An arginine projects from a helix of the target, the alpha-helical domain of a SpoOB-type sensor kinase from Alicyclobacillus, with a phenylalanine one turn away on one side and a valine and a leucine on the other. A 92-residue minibinder was modelled against this surface. Every structure and binding effect described here was computed, and none was measured.

Target sequence: MQDKLSWFRGHRHEVLNKLQLIRAYMQMNRLESALEHIDQLSIWLRSLSELQNSQIPDPVIEVFAECSYLQCEFISQINEVTHLFGLDTLICTLIELNNFANQYLHKPLTIKTKKSLDTLQLFFILPMKLQYEYLEWIKEMEIKLSKLMQPLFHVQFE

Starting binder: MSEEEEEEEELEELAAEVEEAAEEVEELDDDDDDDDKEIYKEFIDVMKMLIKIGDDPEILKALLSYFRFFKNLSKEIKKFSKDYKEEEKEKN

This is the structural model for those sequences.
Amino acid sequence: MQDKLSWFRGHRHEVLNKLQLIRAYMQMNRLESALEHIDQLSIWLRSLSELQNSQIPDPVIEVFAECSYLQCEFISQINEVTHLFGLDTLICTLIELNNFANQYLHKPLTIKTKKSLDTLQLFFILPMKLQYEYLEWIKEMEIKLSKLMQPLFHVQFE
Amino acid sequence: MSEEEEEEEELEELAAEVEEAAEEVEELDDDDDDDDKEIYKEFIDVMKMLIKIGDDPEILKALLSYFRFFKNLSKEIKKFSKDYKEEEKEKN
Repeated sequence: MQDKLSWFRGHRHEVLNKLQLIRAYMQMNRLESALEHIDQLSIWLRSLSELQNSQIPDPVIEVFAECSYLQCEFISQINEVTHLFGLDTLICTLIELNNFANQYLHKPLTIKTKKSLDTLQLFFILPMKLQYEYLEWIKEMEIKLSKLMQPLFHVQFE
Repeated sequence: MSEEEEEEEELEELAAEVEEAAEEVEELDDDDDDDDKEIYKEFIDVMKMLIKIGDDPEILKALLSYFRFFKNLSKEIKKFSKDYKEEEKEKN
């Protein structure tokens, strides 16, 4: 009960921040930037709707609802997900990715999801420049996530 | 009917829905907190901008759908929170 109220307040805060940013671009007469952020907001909100219709555990969905710089894209339908190991590690990594995208990239990241047989796969879609500027950070993230049996993690570059 | 005429007609229908939503927001004086009112007003402003621009109606439709979902969710959470507090009083 208290957890429901907490994540909702966080989600509401993220939506308000995005709307206020769009308004700021409009006030600066930066219409193209305003439309770009409206599109990003629309994509993020649609990804949350798809997550709600999936079998992904509620704590993960709630993280995506608070992480406006993470856009989940479904390659295949996620009907039934057996045990996810390292759920805390997954959640912390998603939060770290969201903060990174917000603070350093200023653009959302796409996380593609796919179910193949009984295995959930997550594909973190990262900008090409990260191969050069943040190689060590990417390696540490991959090592941490590779210890999980499910989901399986992949890093892809645009 | 051409694709441009269909989009213009859809935008006109959506604009009417946005004006209806704006009127609903103006009626939220007594029971709503300031945070909800702020987000509702920002939603309305962004949707009105999209109408003026005449951009893709699918984006406007998605935002309007989410706006209605958000209002219902906020009401459900507030009702749930109120019921929880009343249960705590009865236990004591």

The binder met the target mainly through its second and third helices. Each round mutated the incumbent, the best binder so far, and was compared with it.

Round one combined Glu38Lys, Leu50Glu and Ala62Pro. In the second helix, Glu38 had packed against target Leu16 and hydrogen-bonded to target Gln20, while Leu50 lay against target Ile38. In the third, Ala62 had grazed target Ser42 and Arg46. Predicted binding was greatly diminished, and no reliable complex emerged. A reversed charge, a carboxylate on a hydrophobic patch and a proline within a helix were all plausible causes.

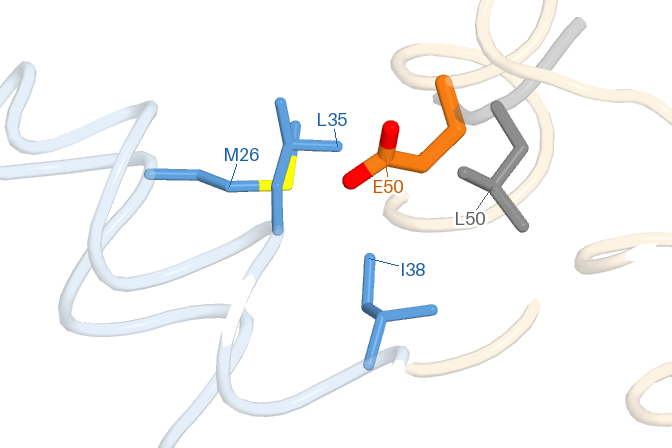
Leu50Glu near target Met26, Leu35 and Ile38, with the old side chain gray, the new one orange and target residues blue. The close-ups each come from a single predicted structure, whose polar contacts are dashed; the text follows the consensus of the predictions, so the two can differ.

Round two made Phe43His, replacing a second-helix ring that rested on target Val15 and Leu19. The mutant was expected to grip more loosely than the incumbent, and its placement was uncertain. The smaller, more polar histidine probably made a poor partner for two aliphatic side chains.

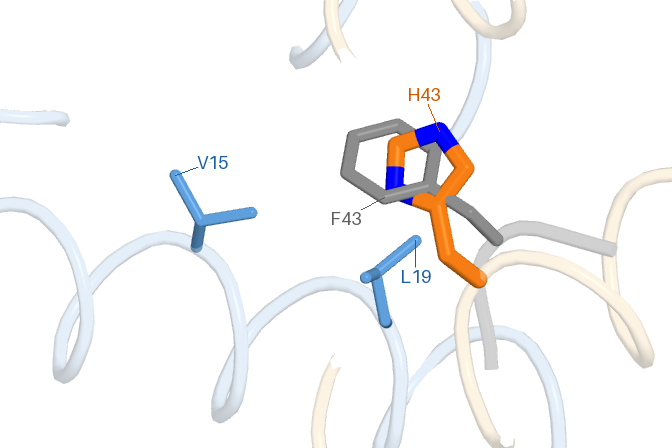
Phe43His beside target Val15 and Leu19.

Round three tried Ile77Val, where the third helix packed against target Phe8. Its predicted binding was judged equivalent, and it was not kept. Valine still reached Phe8, and binder Tyr66 added packing against target His11. The missing methyl group seemed dispensable.

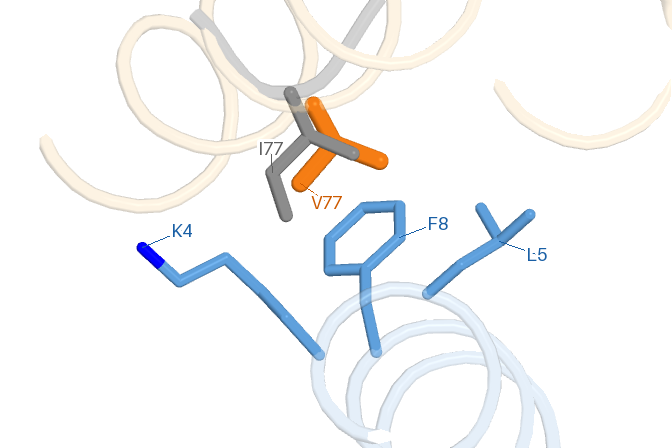
Ile77Val with target Lys4, Leu5 and Phe8.

Round four joined Asp45Phe, Tyr66Thr and Ile77Asn. Asp45 had formed a salt bridge with target Arg23, Tyr66 had hydrogen-bonded to target His11 and packed on target Val15 and Leu45, and Ile77 had met target Phe8. Owing to these mutations, the modelled complex weakened and lacked a dependable arrangement. A polar amide against Phe8 may have been costly, though no mutation was isolated.

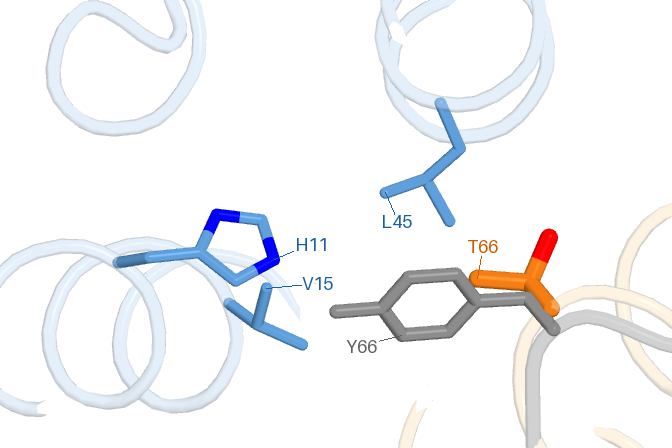
Tyr66Thr, overlaid on the earlier pose, with target His11, Val15 and Leu45.

Round five introduced Asp35Glu, lengthening a second-helix acid that paired with target Arg12. Predicted binding was enhanced, and the mutant became the incumbent. Glutamate kept the salt bridge and also packed against target Arg12 and Leu16, so its extra methylene probably added nonpolar contact at no cost in charge. Elsewhere, binder Glu42 gained packing on target Arg23, while binder Ile39 and Val46 lost theirs on target Val15 and Leu19, respectively.

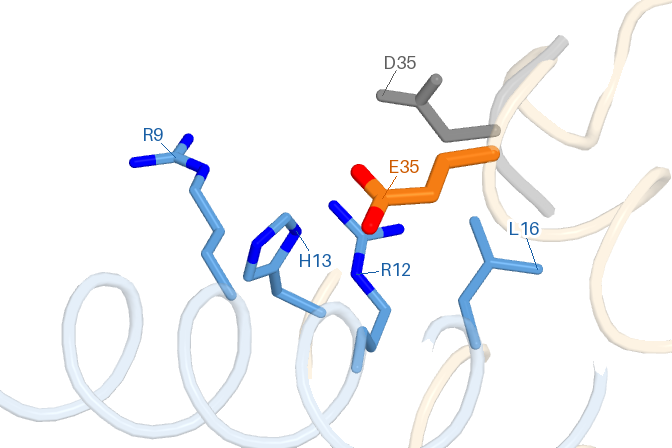
Asp35Glu among target Arg9, Arg12, His13 and Leu16.

Round six made Tyr84Phe, late in the third helix, where tyrosine rested on target Met1. The mutant was predicted to hold about as tightly as the incumbent, which stayed. Phenylalanine made the same contact, suggesting that the hydroxyl contributed little.

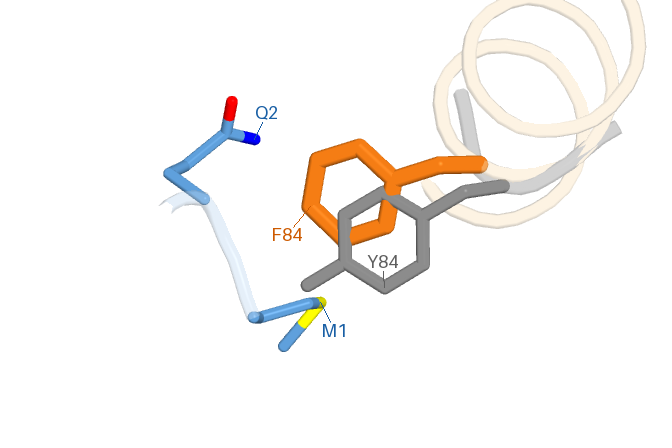
Tyr84Phe beside target Met1 and Gln2.

Round seven brought together Asp33Glu, Leu50Ile, Asp55Trp and Ala62Trp. Loop residue Asp33 had paired with target Arg12, and Leu50 had packed on target Ile38. Asp55, in another loop, had only brushed target Leu35, as Ala62 had target Ser42 and Arg46. Computed binding came out equivalent, and the set was dropped. Glu33 made no stable contact, while Ile50 still met Ile38. Trp55 covered target Leu35 and Ile38, and Trp62 target Arg46 and Ser49. The added packing may have offset the lost salt bridge, or neither may have mattered much.

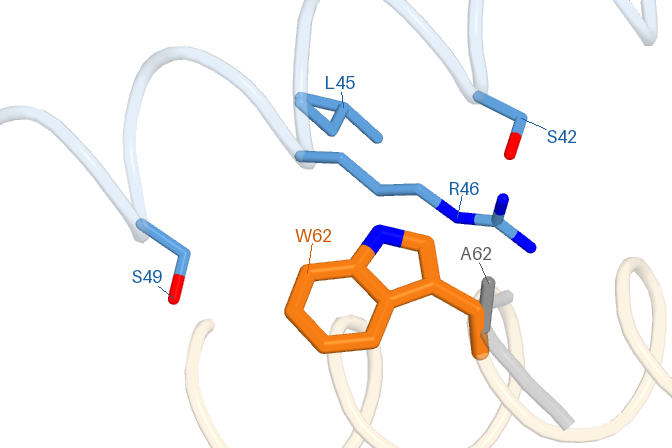
Ala62Trp with target Ser42, Leu45, Arg46 and Ser49.

Round eight combined Glu42Asp, Asp45Glu, Asp55Pro and Leu63Ala. Both second-helix acids had bridged to target Arg23, with Glu42 also packing on it and on target Leu19. Asp55 had skimmed target Leu35, and Leu63 target Ile38, Leu41 and Leu45. In the prediction, the complex weakened sharply and had no trustworthy geometry. The swapped acids kept their charges, but their altered reach, a stiffer loop or the loss of leucine's bulk could each have been responsible.

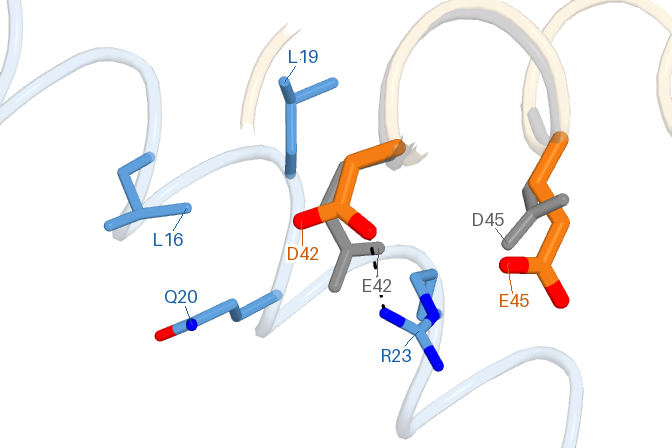
Glu42Asp and Asp45Glu with target Leu16, Leu19, Gln20 and Arg23.

Round nine tested Glu35Asp, Ile53Leu, Phe69Leu and Leu73Asn. Glu35 had engaged target Arg12 and Leu16, Ile53 had packed on target Leu31, Phe69 had grazed target Gln52, and Leu73 had lain against target Phe8. Predicted binding was severely diminished, with no convincing placement. Reverting to Asp35 gave up an earlier gain, but the starting binder had docked with that residue. Asparagine beside Phe8 was another suspect, again unproven.

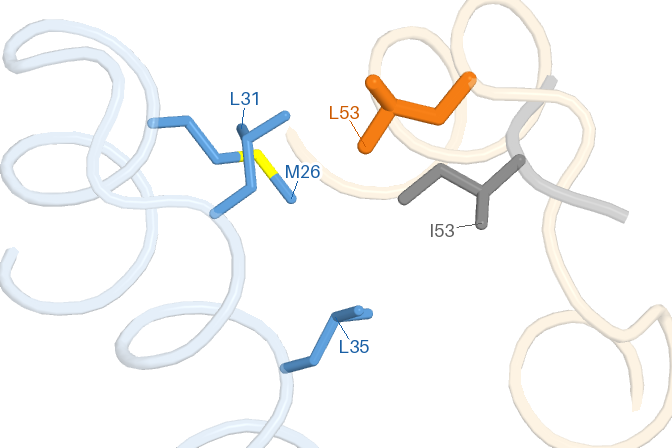
Ile53Leu near target Met26, Leu31 and Leu35.

Round ten made Ile39Thr, Ile59Ala and Tyr66Ala. Ile39, in the second helix, had packed on target Arg12 and Leu16. In the third, Ile59 had brushed target Ile38 and Asp39, while Tyr66 had hydrogen-bonded to target His11 and packed on it and on target Leu45. This mutant was expected to grip more tightly, and it became the incumbent. Thr39 and Ala59 touched the target only lightly, and Ala66 retained Leu45. Binder Glu42, Leu50 and Asp56 gained packing on target Leu16, Met26 and Leu35, respectively, though other contacts lapsed, including the hydrogen bond from binder Glu38 to target Gln20. Smaller side chains may have let the helices settle differently, but the contacts did not clearly explain the gain.

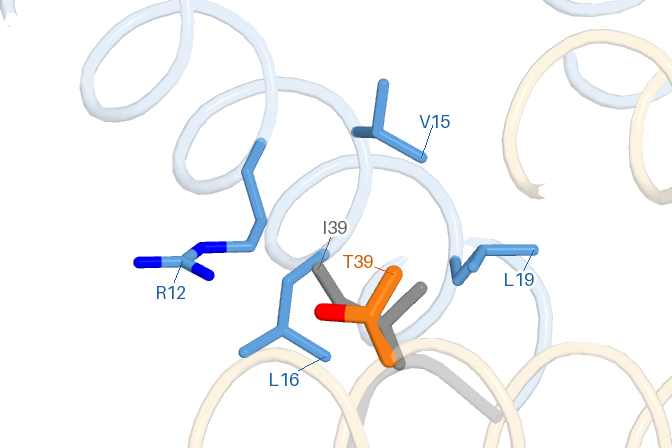
Ile39Thr with target Arg12, Val15, Leu16 and Leu19.

Round eleven tried Asp45Ile, removing one salt bridge to target Arg23. Modelled binding was judged about equal, and the incumbent stood. Isoleucine packed on Arg23, and binder Thr39 gained contact with target Val15. Arginine's long carbon stem can accept a nonpolar neighbour, which perhaps compensated for the lost charge pair.

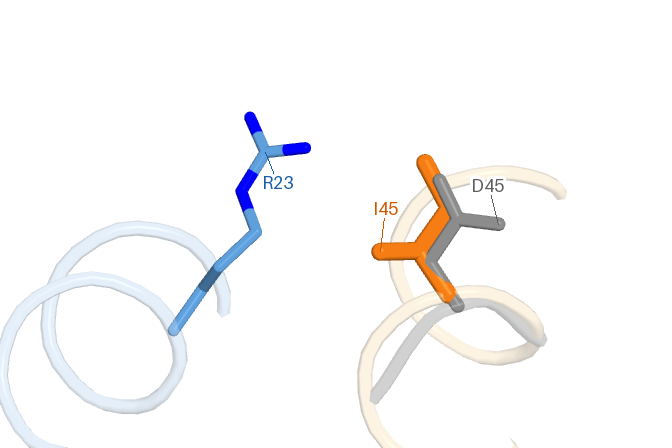
Asp45Ile beside target Arg23.

Round twelve made Asp36Thr, at a second-helix acid that both packed on target Arg12 and paired with its charge. The computed complex held much as before, so the mutation was set aside. Threonine hydrogen-bonded to Arg12, and a few packing contacts shifted elsewhere. With binder Asp33 and Glu35 still present, a neutral partner apparently sufficed.

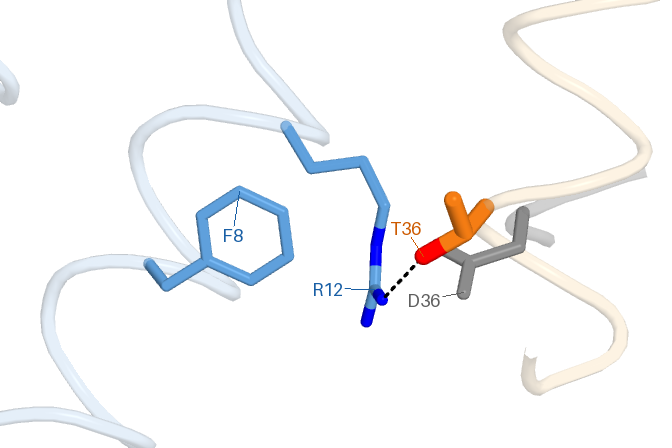
Asp36Thr with target Phe8 and Arg12.

Round thirteen introduced Leu28Val, in a loop position with no lasting target contact. Predicted binding was preserved, and the incumbent was unchanged. Valine also stayed clear of the target. Binder Glu35 gained a hydrogen bond to target His13, and binder Thr39 packed on target Leu16, without evident benefit.

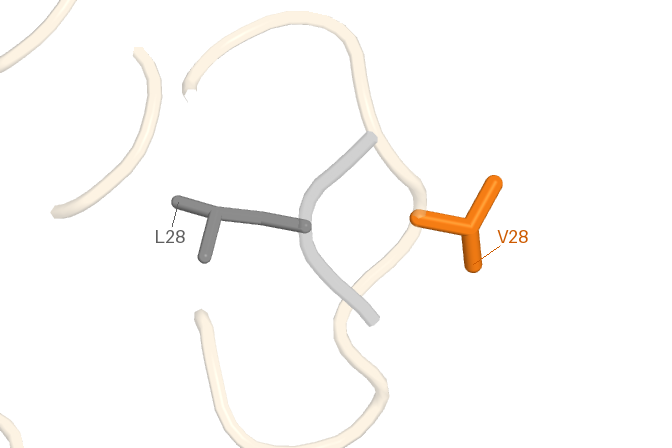
Leu28Val, with the old binder overlaid on the new pose and no target residue near enough to draw.

Round fourteen combined Val46Ile, Leu63Ile, Phe70Leu and Ile77Leu. Val46 had packed on target Met26, and Leu63 on target Ile38. Along the third helix, Phe70 had spanned target Phe8, His11, Arg12 and Val15, and Ile77 had met target Lys4, Leu5, Trp7 and Phe8. The mutant was predicted to grip far more loosely and could not be placed with confidence. Every replacement was hydrophobic, so shape probably mattered. Losing the broad ring of Phe70 was one candidate explanation.

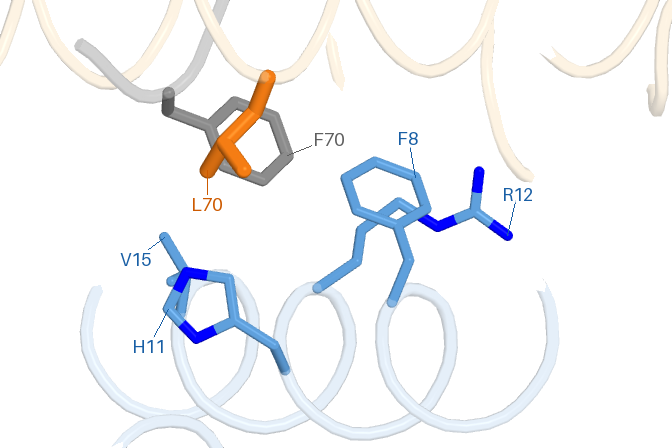
Phe70Leu among target Phe8, His11, Arg12 and Val15.

Round fifteen joined Ile53Lys, Ala59Ser, Ala62Gly and Ala66Leu. Ile53 had packed on target Leu31 and Ala66 on target Leu45, while Ala59 had skimmed target Leu35 and Ile38, and Ala62 target Ser42. Its predicted binding was judged much worse, with no secure docking. A charge against Leu31, or a third helix loosened by serine and glycine, might have contributed.

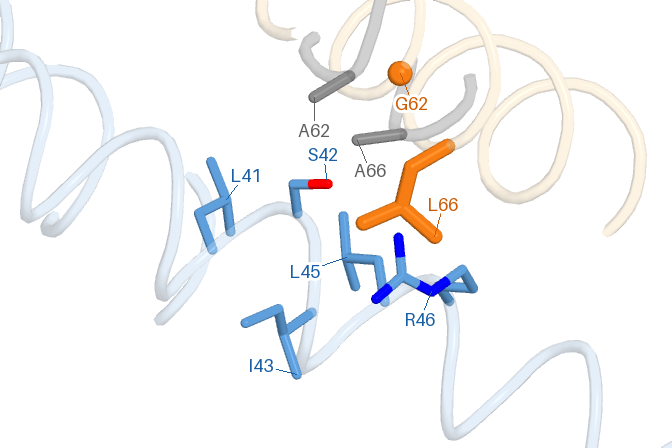
Ala66Leu and Ala62Gly, overlaid on the earlier pose, near target Leu41, Ser42, Ile43, Leu45 and Arg46.

Round sixteen took Glu42Asp alone. The glutamate had packed on target Leu16, Leu19 and Gln20 and bridged to target Arg23. Owing to this mutation, the modelled complex weakened. Aspartate kept the salt bridge and both leucines but lost Gln20, and binder Leu50 slipped off target Ile38. Reach evidently counted even with the charge conserved, which may partly explain round eight.

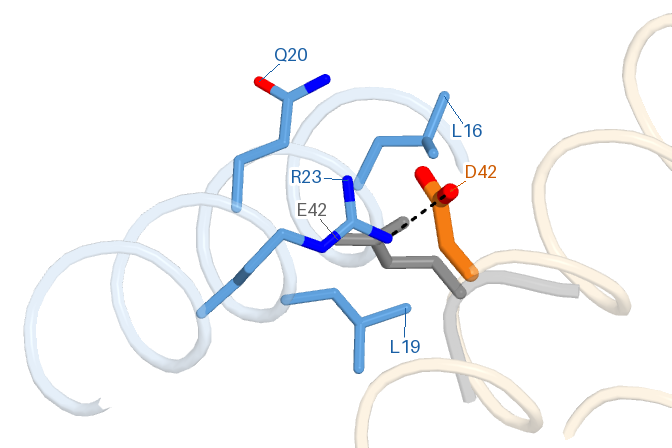
Glu42Asp with target Leu16, Leu19, Gln20 and Arg23.

Round seventeen combined Asp45Ile, Leu50Val, Asp55Lys and Ile77Val. Asp45 had bridged to target Arg23, Leu50 had packed on target Met26 and Ile38, Asp55 had made no stable contact, and Ile77 had touched target Lys4, Leu5, Trp7 and Phe8. Predicted binding was enhanced, and the mutant took over as incumbent. Ile45 packed on Arg23, Val50 kept only Met26, Val77 kept all but Leu5, and Lys55 remained free of the target. Two contacts elsewhere lapsed, and binder Lys78 approached the like-charged target Arg12. These changes did not account for the gain. Asp45Ile and Ile77Val had each been neutral alone, so the other two mutations or the combination may have been responsible.

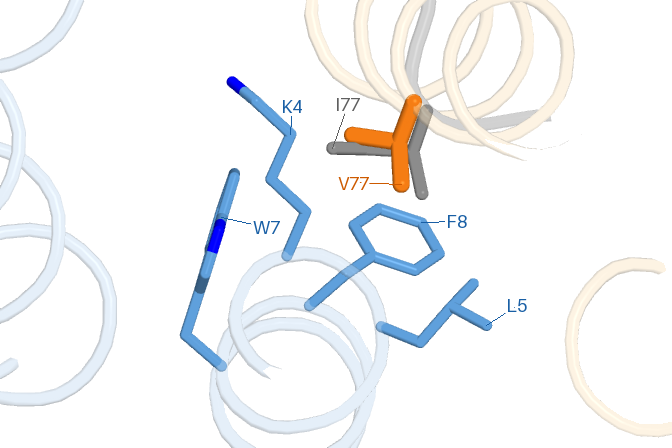
Ile77Val with target Lys4, Leu5, Trp7 and Phe8.

That mutant was the best overall, carrying Asp35Glu, Ile39Thr, Asp45Ile, Leu50Val, Asp55Lys, Ile59Ala, Tyr66Ala and Ile77Val. Its interface was confidently modelled, and its predicted binding was far better than the starting binder's.

Final binder: MSEEEEEEEELEELAAEVEEAAEEVEELDDDDDDEDKETYKEFIIVMKMVIKIGKDPEALKALLSAFRFFKNLSKEVKKFSKDYKEEEKEKN

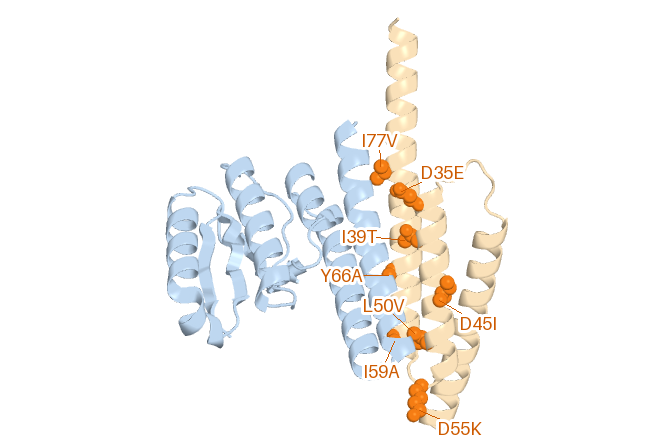
The final complex, with the target pale blue, the binder pale orange and side chains that differ from the start as orange spheres.

The predictions favored acids facing the target's two arginines: binder Asp33, Glu35 and Asp36 around Arg12, and Glu42 at Arg23. At binder positions 35 and 42, glutamate outperformed aspartate, probably because it could pack more widely while pairing. Position 36 tolerated threonine, and position 45 isoleucine.

They also favored well-fitted hydrophobic side chains. Binder Phe43 covered target Val15 and Leu19, and binder Phe70, Leu73 and Val77 surrounded target Phe8. Binder Val46, Met49 and Val50 met target Met26, with binder Ile53 on target Leu31. Small residues at binder positions 39, 59 and 66 did well as a group, whereas added tryptophans came with no net gain. The clearest changes to avoid were histidine at 43 and aspartate at 42. Polar or charged residues on the hydrophobic patches, helix-breaking residues and several simultaneous changes of hydrophobic shape also accompanied predicted losses, though only in combinations that left the individual causes uncertain.